Scientist: Our target is a putative transglutaminase-like cysteine proteinase from Roseobacteraceae, possibly just one domain of it.

Target sequence: MKTLANMAGAISRSGWVGRISTSLIAGMSMTISVEVSQAGAFIPNQGRIAAPKAAATLCATYRWACAKSNRARSPELGKISAVNRKINRSTREISDDAQYRREDHWALPSRRGGDCEDFALLKKRELIGMGYAPDRLLLTTVLDRAGRPHAVLVARTENGDFVVDNLRDTIKPWNKTGYTFLRMQDPSAPHRWVSLNVKG

Starting nanobody: QVQLVESGGGLVQAGGSLRLSCAASGSISRSYSMGWYRQAPGKQRELVAAITVLGNTNYADSVKGRFTISRDNAKNTVYLQMNSLKPGDTAVYYCNLLELLRRPEKEYWGQGTQVTVSS

Backbone model:
Amino acid sequence: MKTLANMAGAISRSGWVGRISTSLIAGMSMTISVEVSQAGAFIPNQGRIAAPKAAATLCATYRWACAKSNRARSPELGKISAVNRKINRSTREISDDAQYRREDHWALPSRRGGDCEDFALLKKRELIGMGYAPDRLLLTTVLDRAGRPHAVLVARTENGDFVVDNLRDTIKPWNKTGYTFLRMQDPSAPHRWVSLNVKG
Amino acid sequence: QVQLVESGGGLVQAGGSLRLSCAASGSISRSYSMGWYRQAPGKQRELVAAITVLGNTNYADSVKGRFTISRDNAKNTVYLQMNSLKPGDTAVYYCNLLELLRRPEKEYWGQGTQVTVSS
Repeated sequence: MKTLANMAGAISRSGWVGRISTSLIAGMSMTISVEVSQAGAFIPNQGRIAAPKAAATLCATYRWACAKSNRARSPELGKISAVNRKINRSTREISDDAQYRREDHWALPSRRGGDCEDFALLKKRELIGMGYAPDRLLLTTVLDRAGRPHAVLVARTENGDFVVDNLRDTIKPWNKTGYTFLRMQDPSAPHRWVSLNVKG
Repeated sequence: QVQLVESGGGLVQAGGSLRLSCAASGSISRSYSMGWYRQAPGKQRELVAAITVLGNTNYADSVKGRFTISRDNAKNTVYLQMNSLKPGDTAVYYCNLLELLRRPEKEYWGQGTQVTVSS
């Protein structure tokens, strides 16, 4: 099944090809699919799912974290990287087995610091304060390379999804992390979540 | 209870400079971001510049290298230095303040100040 160059659904016209499978037995109106060269740049999703339990009060507590914005400025990698480094270095990580076992809970860090969810939320706040769209800064749950629960901020740029992570200062494309992506805020309605279930 | 008072707008010839000020008063938390937006007739309001409590700045591409945002936290005031002004910079400039801590979040807008750049 092939789609020609005009198969630009989610793809730009710049020579990308997408694949659209259409079967019309009587019509013979099949069009050759065109391959999409940037299809892997964004995390694919598998539809709406319930929010993680730890996020049950997120939107009630921090309405800005769940907003759609008509201030449609896309995040820029240089600014995201600077915010990531600044917050990683100035905010103390305190979630470990030696302290206490809490539900992973999305709250801004205290004076003592925060865990991975709290880092992601603080970074989202900072980037919103810089004028970036909240619906392009997506709170996301993952399993790390060791299969342990983790949380990150996904910055949806014009060129793909990038992971903003308290465990490292460098910004990685989602598909260069080795993480298993579980749930992410829905970019079309960030008070809701989408299932990912995909290895990056 | 936050009031934003803009000043510094006016008429200037192309190539000139203006400095906008926005003073915030009232019951403000210590954790807020401030910025400048502008709107020309028939166009949507757009971000010009923002500065966060952590000092991170952001600029629209059309003003990078010409405009500089800064803040004086002791006076709760943000400034926009506008150099090398162009007729396309003509707009109403609005000050914005965001307190993004916990519910209810608070966003405030000034009444706007006109900037007109003549050829």

How does the nanobody sit?

Colleague: The structures and binding effects are all computed, not measured, so they may be mistaken. Numbering runs sequentially along each chain, without an antibody scheme. The nanobody lies against a largely helical surface. Its CDR2 loop covers the target's Lys86, Glu126 and Met130, while CDR3 reaches the target's Arg63, Trp64 and Arg125.

Scientist: In the binder's CDR3, Asn96 only grazes the target's Arg71. What does Asn96Ser do?

Colleague: The predicted effect is strongly negative. Serine makes no lasting contact, and the binder's Leu100 loses its packing against the target's Ile128. The contacts hardly explain so large a drop, though Asn96 may support the loop's shape.

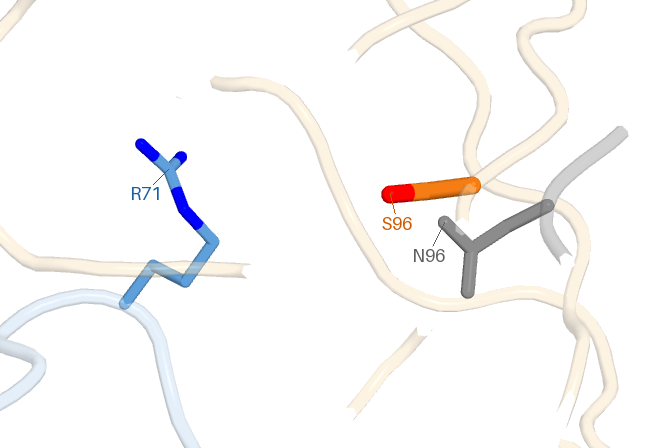
Asn96Ser near the target's Arg71, with the old side chain gray, the new one orange and target residues blue. Here and below, any dashes link polar atoms that lie close in one sampled model; the text follows the consensus of the predictions, so the two can differ.

Scientist: Consider Thr52Arg + Asn96Ile + Leu100Phe. Besides Asn96, that replaces Thr52, which hydrogen-bonds to the target's Glu126 and touches Gly129 and Met130, and Leu100, which rests against Trp64, Arg125 and Ile128.

Colleague: This is a much poorer predicted binder than the start, with no reliable placement on the target. Arginine may be too long for threonine's space, but the three effects can't be separated.

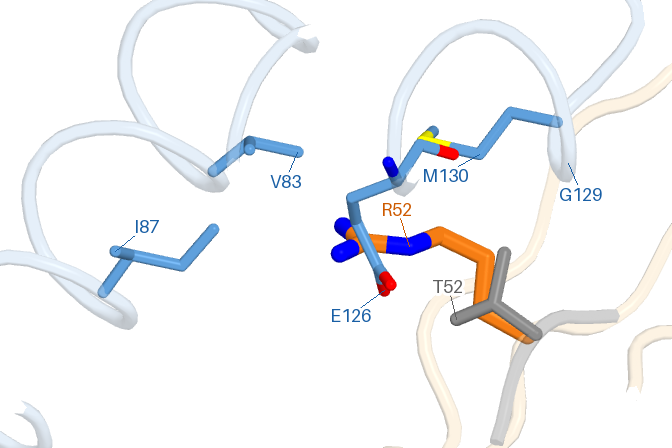
Thr52Arg, overlaid on the earlier pose, with the target's Glu126, Gly129 and Met130.

Scientist: The backbone of Thr57, in CDR2, hydrogen-bonds to the target's Lys79. How about Thr57Gln?

Colleague: Its predicted effect is negative, so the start remains the current lead. Glutamine keeps that bond, and the contacts offer no clear cause.

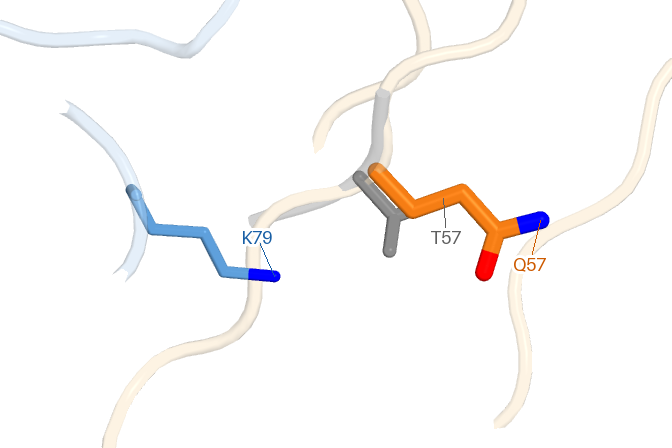
Thr57Gln beside the target's Lys79.

Scientist: And Leu100Phe alone, where leucine meets Trp64, Arg125 and Ile128 and bonds to Arg125 through its backbone?

Colleague: That design is a better predicted binder and becomes the current lead. Phenylalanine gives up the backbone bond but packs against all three residues, plus the target's Gly129. The broad ring probably covers this patch more fully, helped by glycine's lack of a side chain. The binder's Val53 also now touches Arg125. So phenylalanine by itself doesn't account for the earlier triple mutant's result.

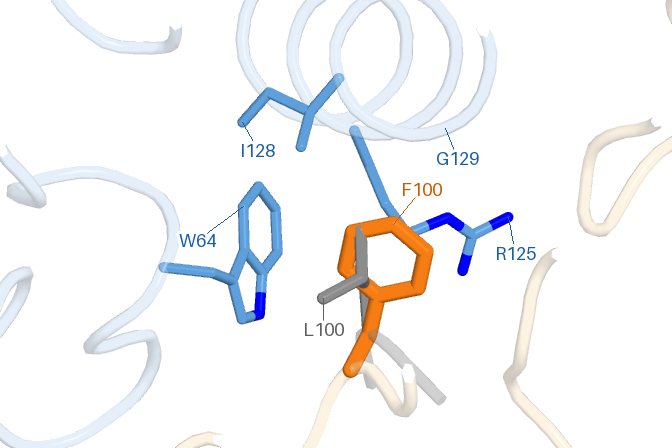
Leu100Phe among the target's Trp64, Arg125, Ile128 and Gly129.

Scientist: With the ring touching those four residues, what happens with Phe100Val?

Colleague: The predicted effect is sharply negative, and the nanobody no longer finds a convincing pose. Valine is hydrophobic too, but probably too short to span the patch that leucine and phenylalanine reach.

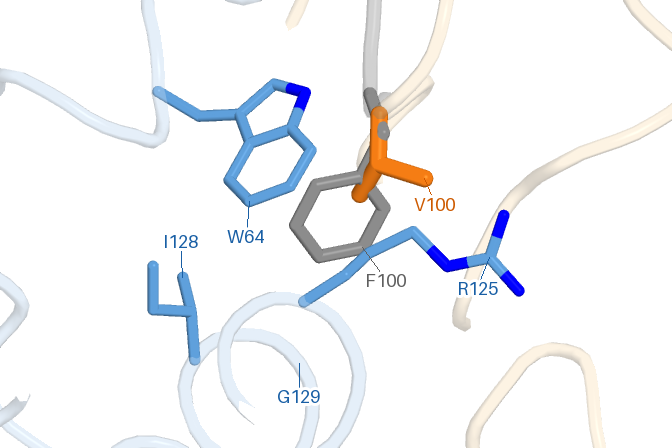
Phe100Val with the target's Trp64, Arg125, Ile128 and Gly129.

Scientist: Take Ala50Pro + Phe100Leu + Arg102Thr. Along with the ring, that changes Ala50, lying against the target's Met130, and Arg102, against its Thr61.

Colleague: It's a poorer predicted binder than the current lead. Proline still touches Met130, but leucine misses Gly129 and threonine has no stable partner. Losing the ring plausibly contributes, given the earlier leucine comparison, though the other mutations may too.

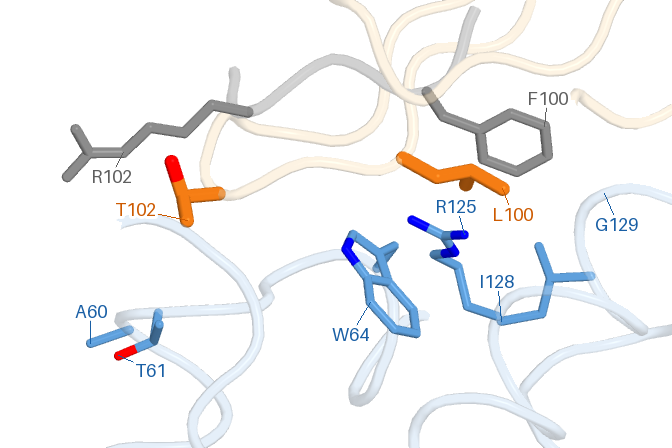
Phe100Leu and Arg102Thr near the target's Thr61, Trp64, Arg125, Ile128 and Gly129.

Scientist: What if only that Thr61 contact is changed, with Arg102Tyr?

Colleague: The predicted effect is about neutral, and the current lead stays. The pose shifts, with tyrosine settling against the target's Ser69, Ala72 and Pro134. New contacts seem to offset lost ones.

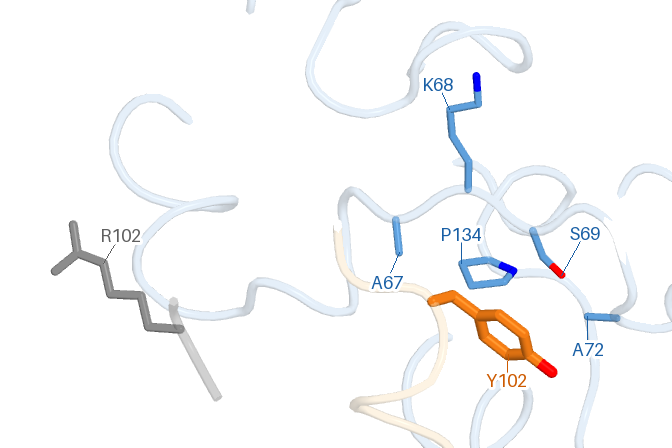
Arg102Tyr, with the old binder overlaid on the new pose, near the target's Ser69, Ala72 and Pro134.

Scientist: Back at Thr57, with its backbone bond to Lys79, how does Thr57Ser fare?

Colleague: It makes a poorer predicted binder, although the bond again survives. Serine and glutamine both lack threonine's branch next to the backbone, so perhaps that branch steadies CDR2.

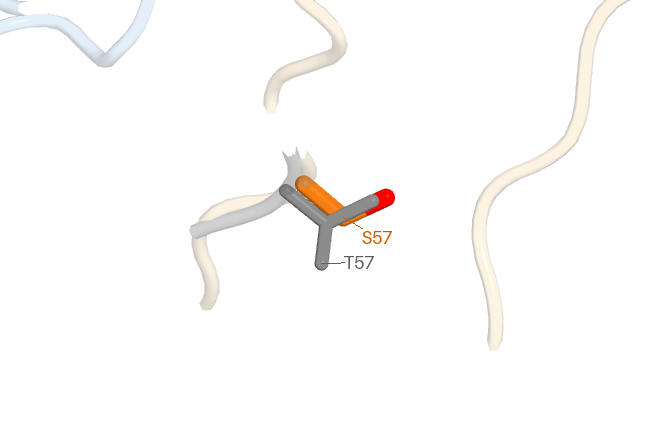
Thr57Ser, with no target residue close enough to be drawn.

Scientist: What about Asn56Asp + Asn96Tyr + Phe100Tyr? Asn56 hydrogen-bonds to the target's Lys86 and Glu126 and touches Met130, Asn96 brushes Arg71, and Phe100 covers the Trp64 patch.

Colleague: Together their predicted effect is heavily negative. Aspartate forms a salt bridge with Lys86 but brings its negative charge close to Glu126. Tyr96 finds no consistent contact, while Tyr100 bonds to Gly129's backbone and loses Ile128. Repulsion or reduced packing could be responsible, but no one mutation can be singled out.

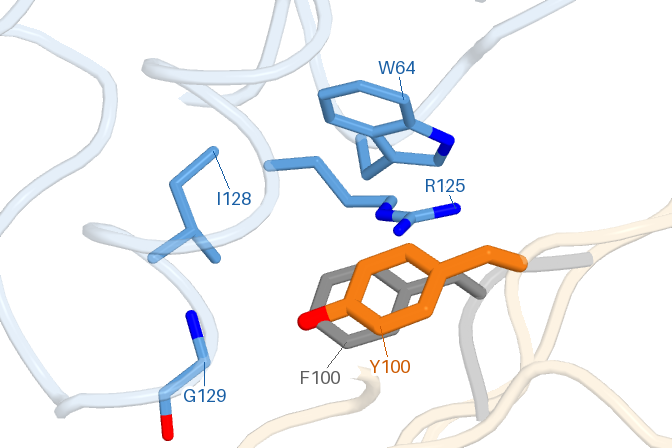
Phe100Tyr with the target's Trp64, Arg125, Ile128 and Gly129.

Scientist: Arg103, in CDR3, leans on the target's Arg63. Does Arg103Lys matter?

Colleague: Predicted binding is essentially unchanged, so the current lead keeps arginine. Lysine scarcely reaches Arg63, but the binder's Pro104 now packs there, which may compensate.

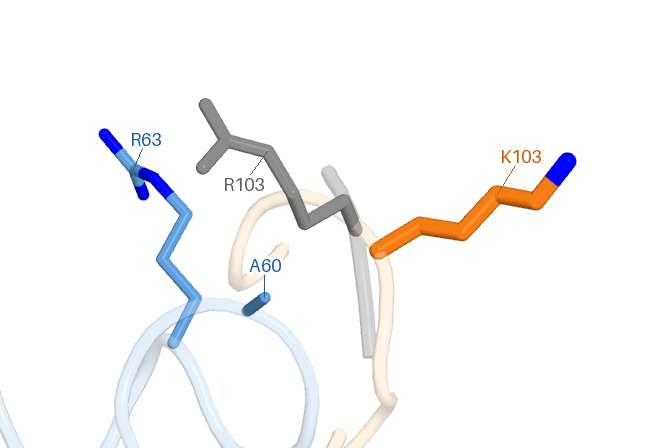
Arg103Lys near the target's Ala60 and Arg63.

Scientist: Now Ser33Glu + Leu54Val + Glu107Ala. Ser33, in CDR1, touches the target's Gly129. Leu54 packs against Ile87 and Glu126, with backbone bonds to Lys86 and Glu126, and Glu107 forms a salt bridge with Arg71.

Colleague: The result is a far poorer predicted binder, without a trustworthy pose. Glutamate might crowd Gly129, valine might reduce packing, and alanine cannot make the salt bridge. Which matters most is unresolved.

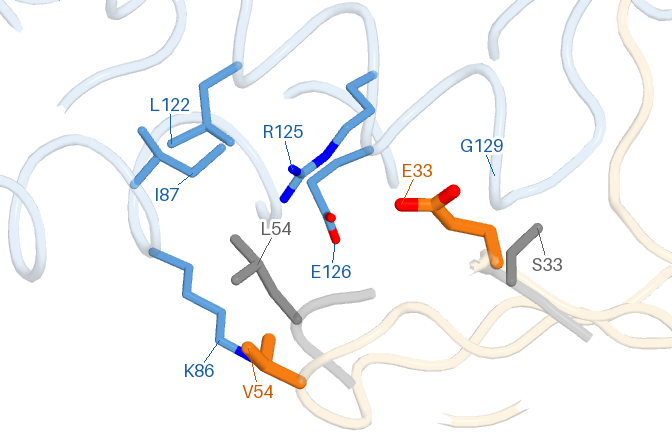
Leu54Val and Ser33Glu, overlaid on the earlier pose, near the target's Lys86, Ile87, Glu126 and Gly129.

Scientist: How about Thr52Ser + Val53Ile + Asn56Phe, all in CDR2? Thr52 bonds to Glu126 and touches Gly129 and Met130, Val53 meets Arg125, and Asn56 bonds to Lys86 and Glu126.

Colleague: Here the predicted effect is positive, and all three carry forward in the current lead. Serine keeps the Glu126 bond but leaves Met130, and isoleucine stays against Arg125. Phenylalanine trades asparagine's hydrogen bonds for packing on the target's Val83, Lys86, Glu126 and Met130. Even charged residues have carbon stretches that can cradle a ring. That may explain the gain, but the credit belongs to the set.

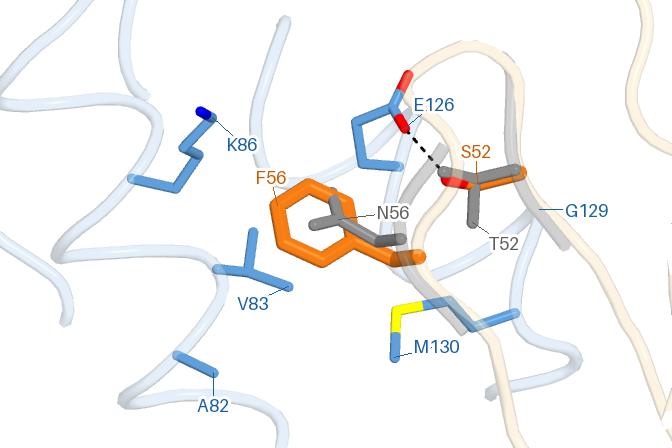
Asn56Phe and Thr52Ser among the target's Val83, Lys86, Glu126, Gly129 and Met130.

Scientist: Phe56 now sits among Val83, Lys86, Glu126 and Met130. What does Phe56Tyr do?

Colleague: That design is a much poorer predicted binder. Tyrosine retains those contacts and adds a hydrogen bond to the backbone of the target's Ala82, so the contacts alone don't explain the drop. Perhaps the hydroxyl crowds the site, or shedding its water costs more than the bond repays.

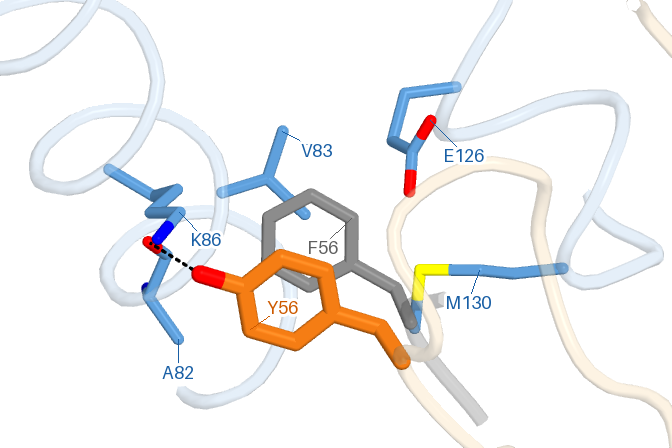
Phe56Tyr with the target's Ala82, Val83, Lys86, Glu126 and Met130.

Scientist: Ser52 hydrogen-bonds to Glu126 and touches Gly129. And if it's Ser52Asn?

Colleague: The effect on predicted binding is negative. Asparagine bonds to both the side chain and backbone of Glu126 and reaches Met130, but the binder's Phe56 loses its packing on Glu126. The larger residue may nudge that ring aside.

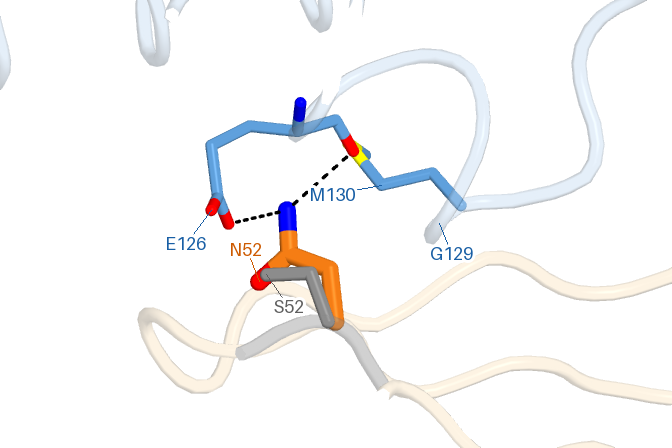
Ser52Asn beside the target's Glu126, Gly129 and Met130.

Scientist: What about Phe56His, at the ring that packs on Val83, Lys86, Glu126 and Met130?

Colleague: It gives a poorer predicted binder. Histidine keeps three of those contacts and hydrogen-bonds to Glu126 instead of packing on it. Taken with tyrosine, this suggests the site prefers a wholly nonpolar ring.

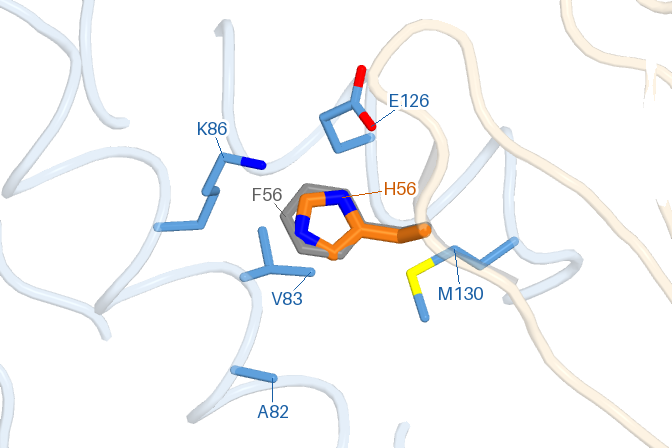
Phe56His with the target's Val83, Lys86, Glu126 and Met130.

Scientist: Which design comes out best overall?

Colleague: The one carrying Thr52Ser + Val53Ile + Asn56Phe + Leu100Phe. It is a far better predicted binder than the start, and its interface is modelled with confidence.

Final nanobody: QVQLVESGGGLVQAGGSLRLSCAASGSISRSYSMGWYRQAPGKQRELVAAISILGFTNYADSVKGRFTISRDNAKNTVYLQMNSLKPGDTAVYYCNLLEFLRRPEKEYWGQGTQVTVSS

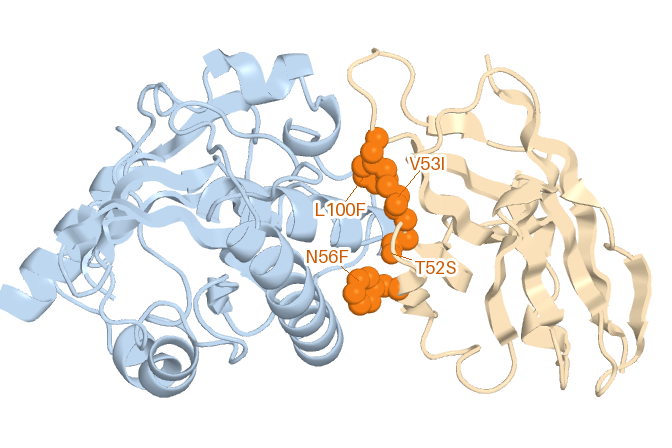
The whole final complex, with the target pale blue, the binder pale orange and the side chains that differ from the start as orange spheres.

Scientist: So what does this target want from a binder?

Colleague: The predictions favor two phenylalanines against its helices: binder position 100 on the target's Trp64, Arg125, Ile128 and Gly129, and position 56 on Val83, Lys86, Glu126 and Met130. They also favor a small hydroxyl-bearing residue at 52 to bond with Glu126, and keeping the binder's Thr57 and Asn96. The best design has branched hydrophobic residues at 53 and 54, though neither is tested alone. Positions 102 and 103 tolerate some change. The predictions argue against a short side chain at 100, a polar ring at 56 and extra bulk at 52, even where the polar ring or larger residue adds a hydrogen bond.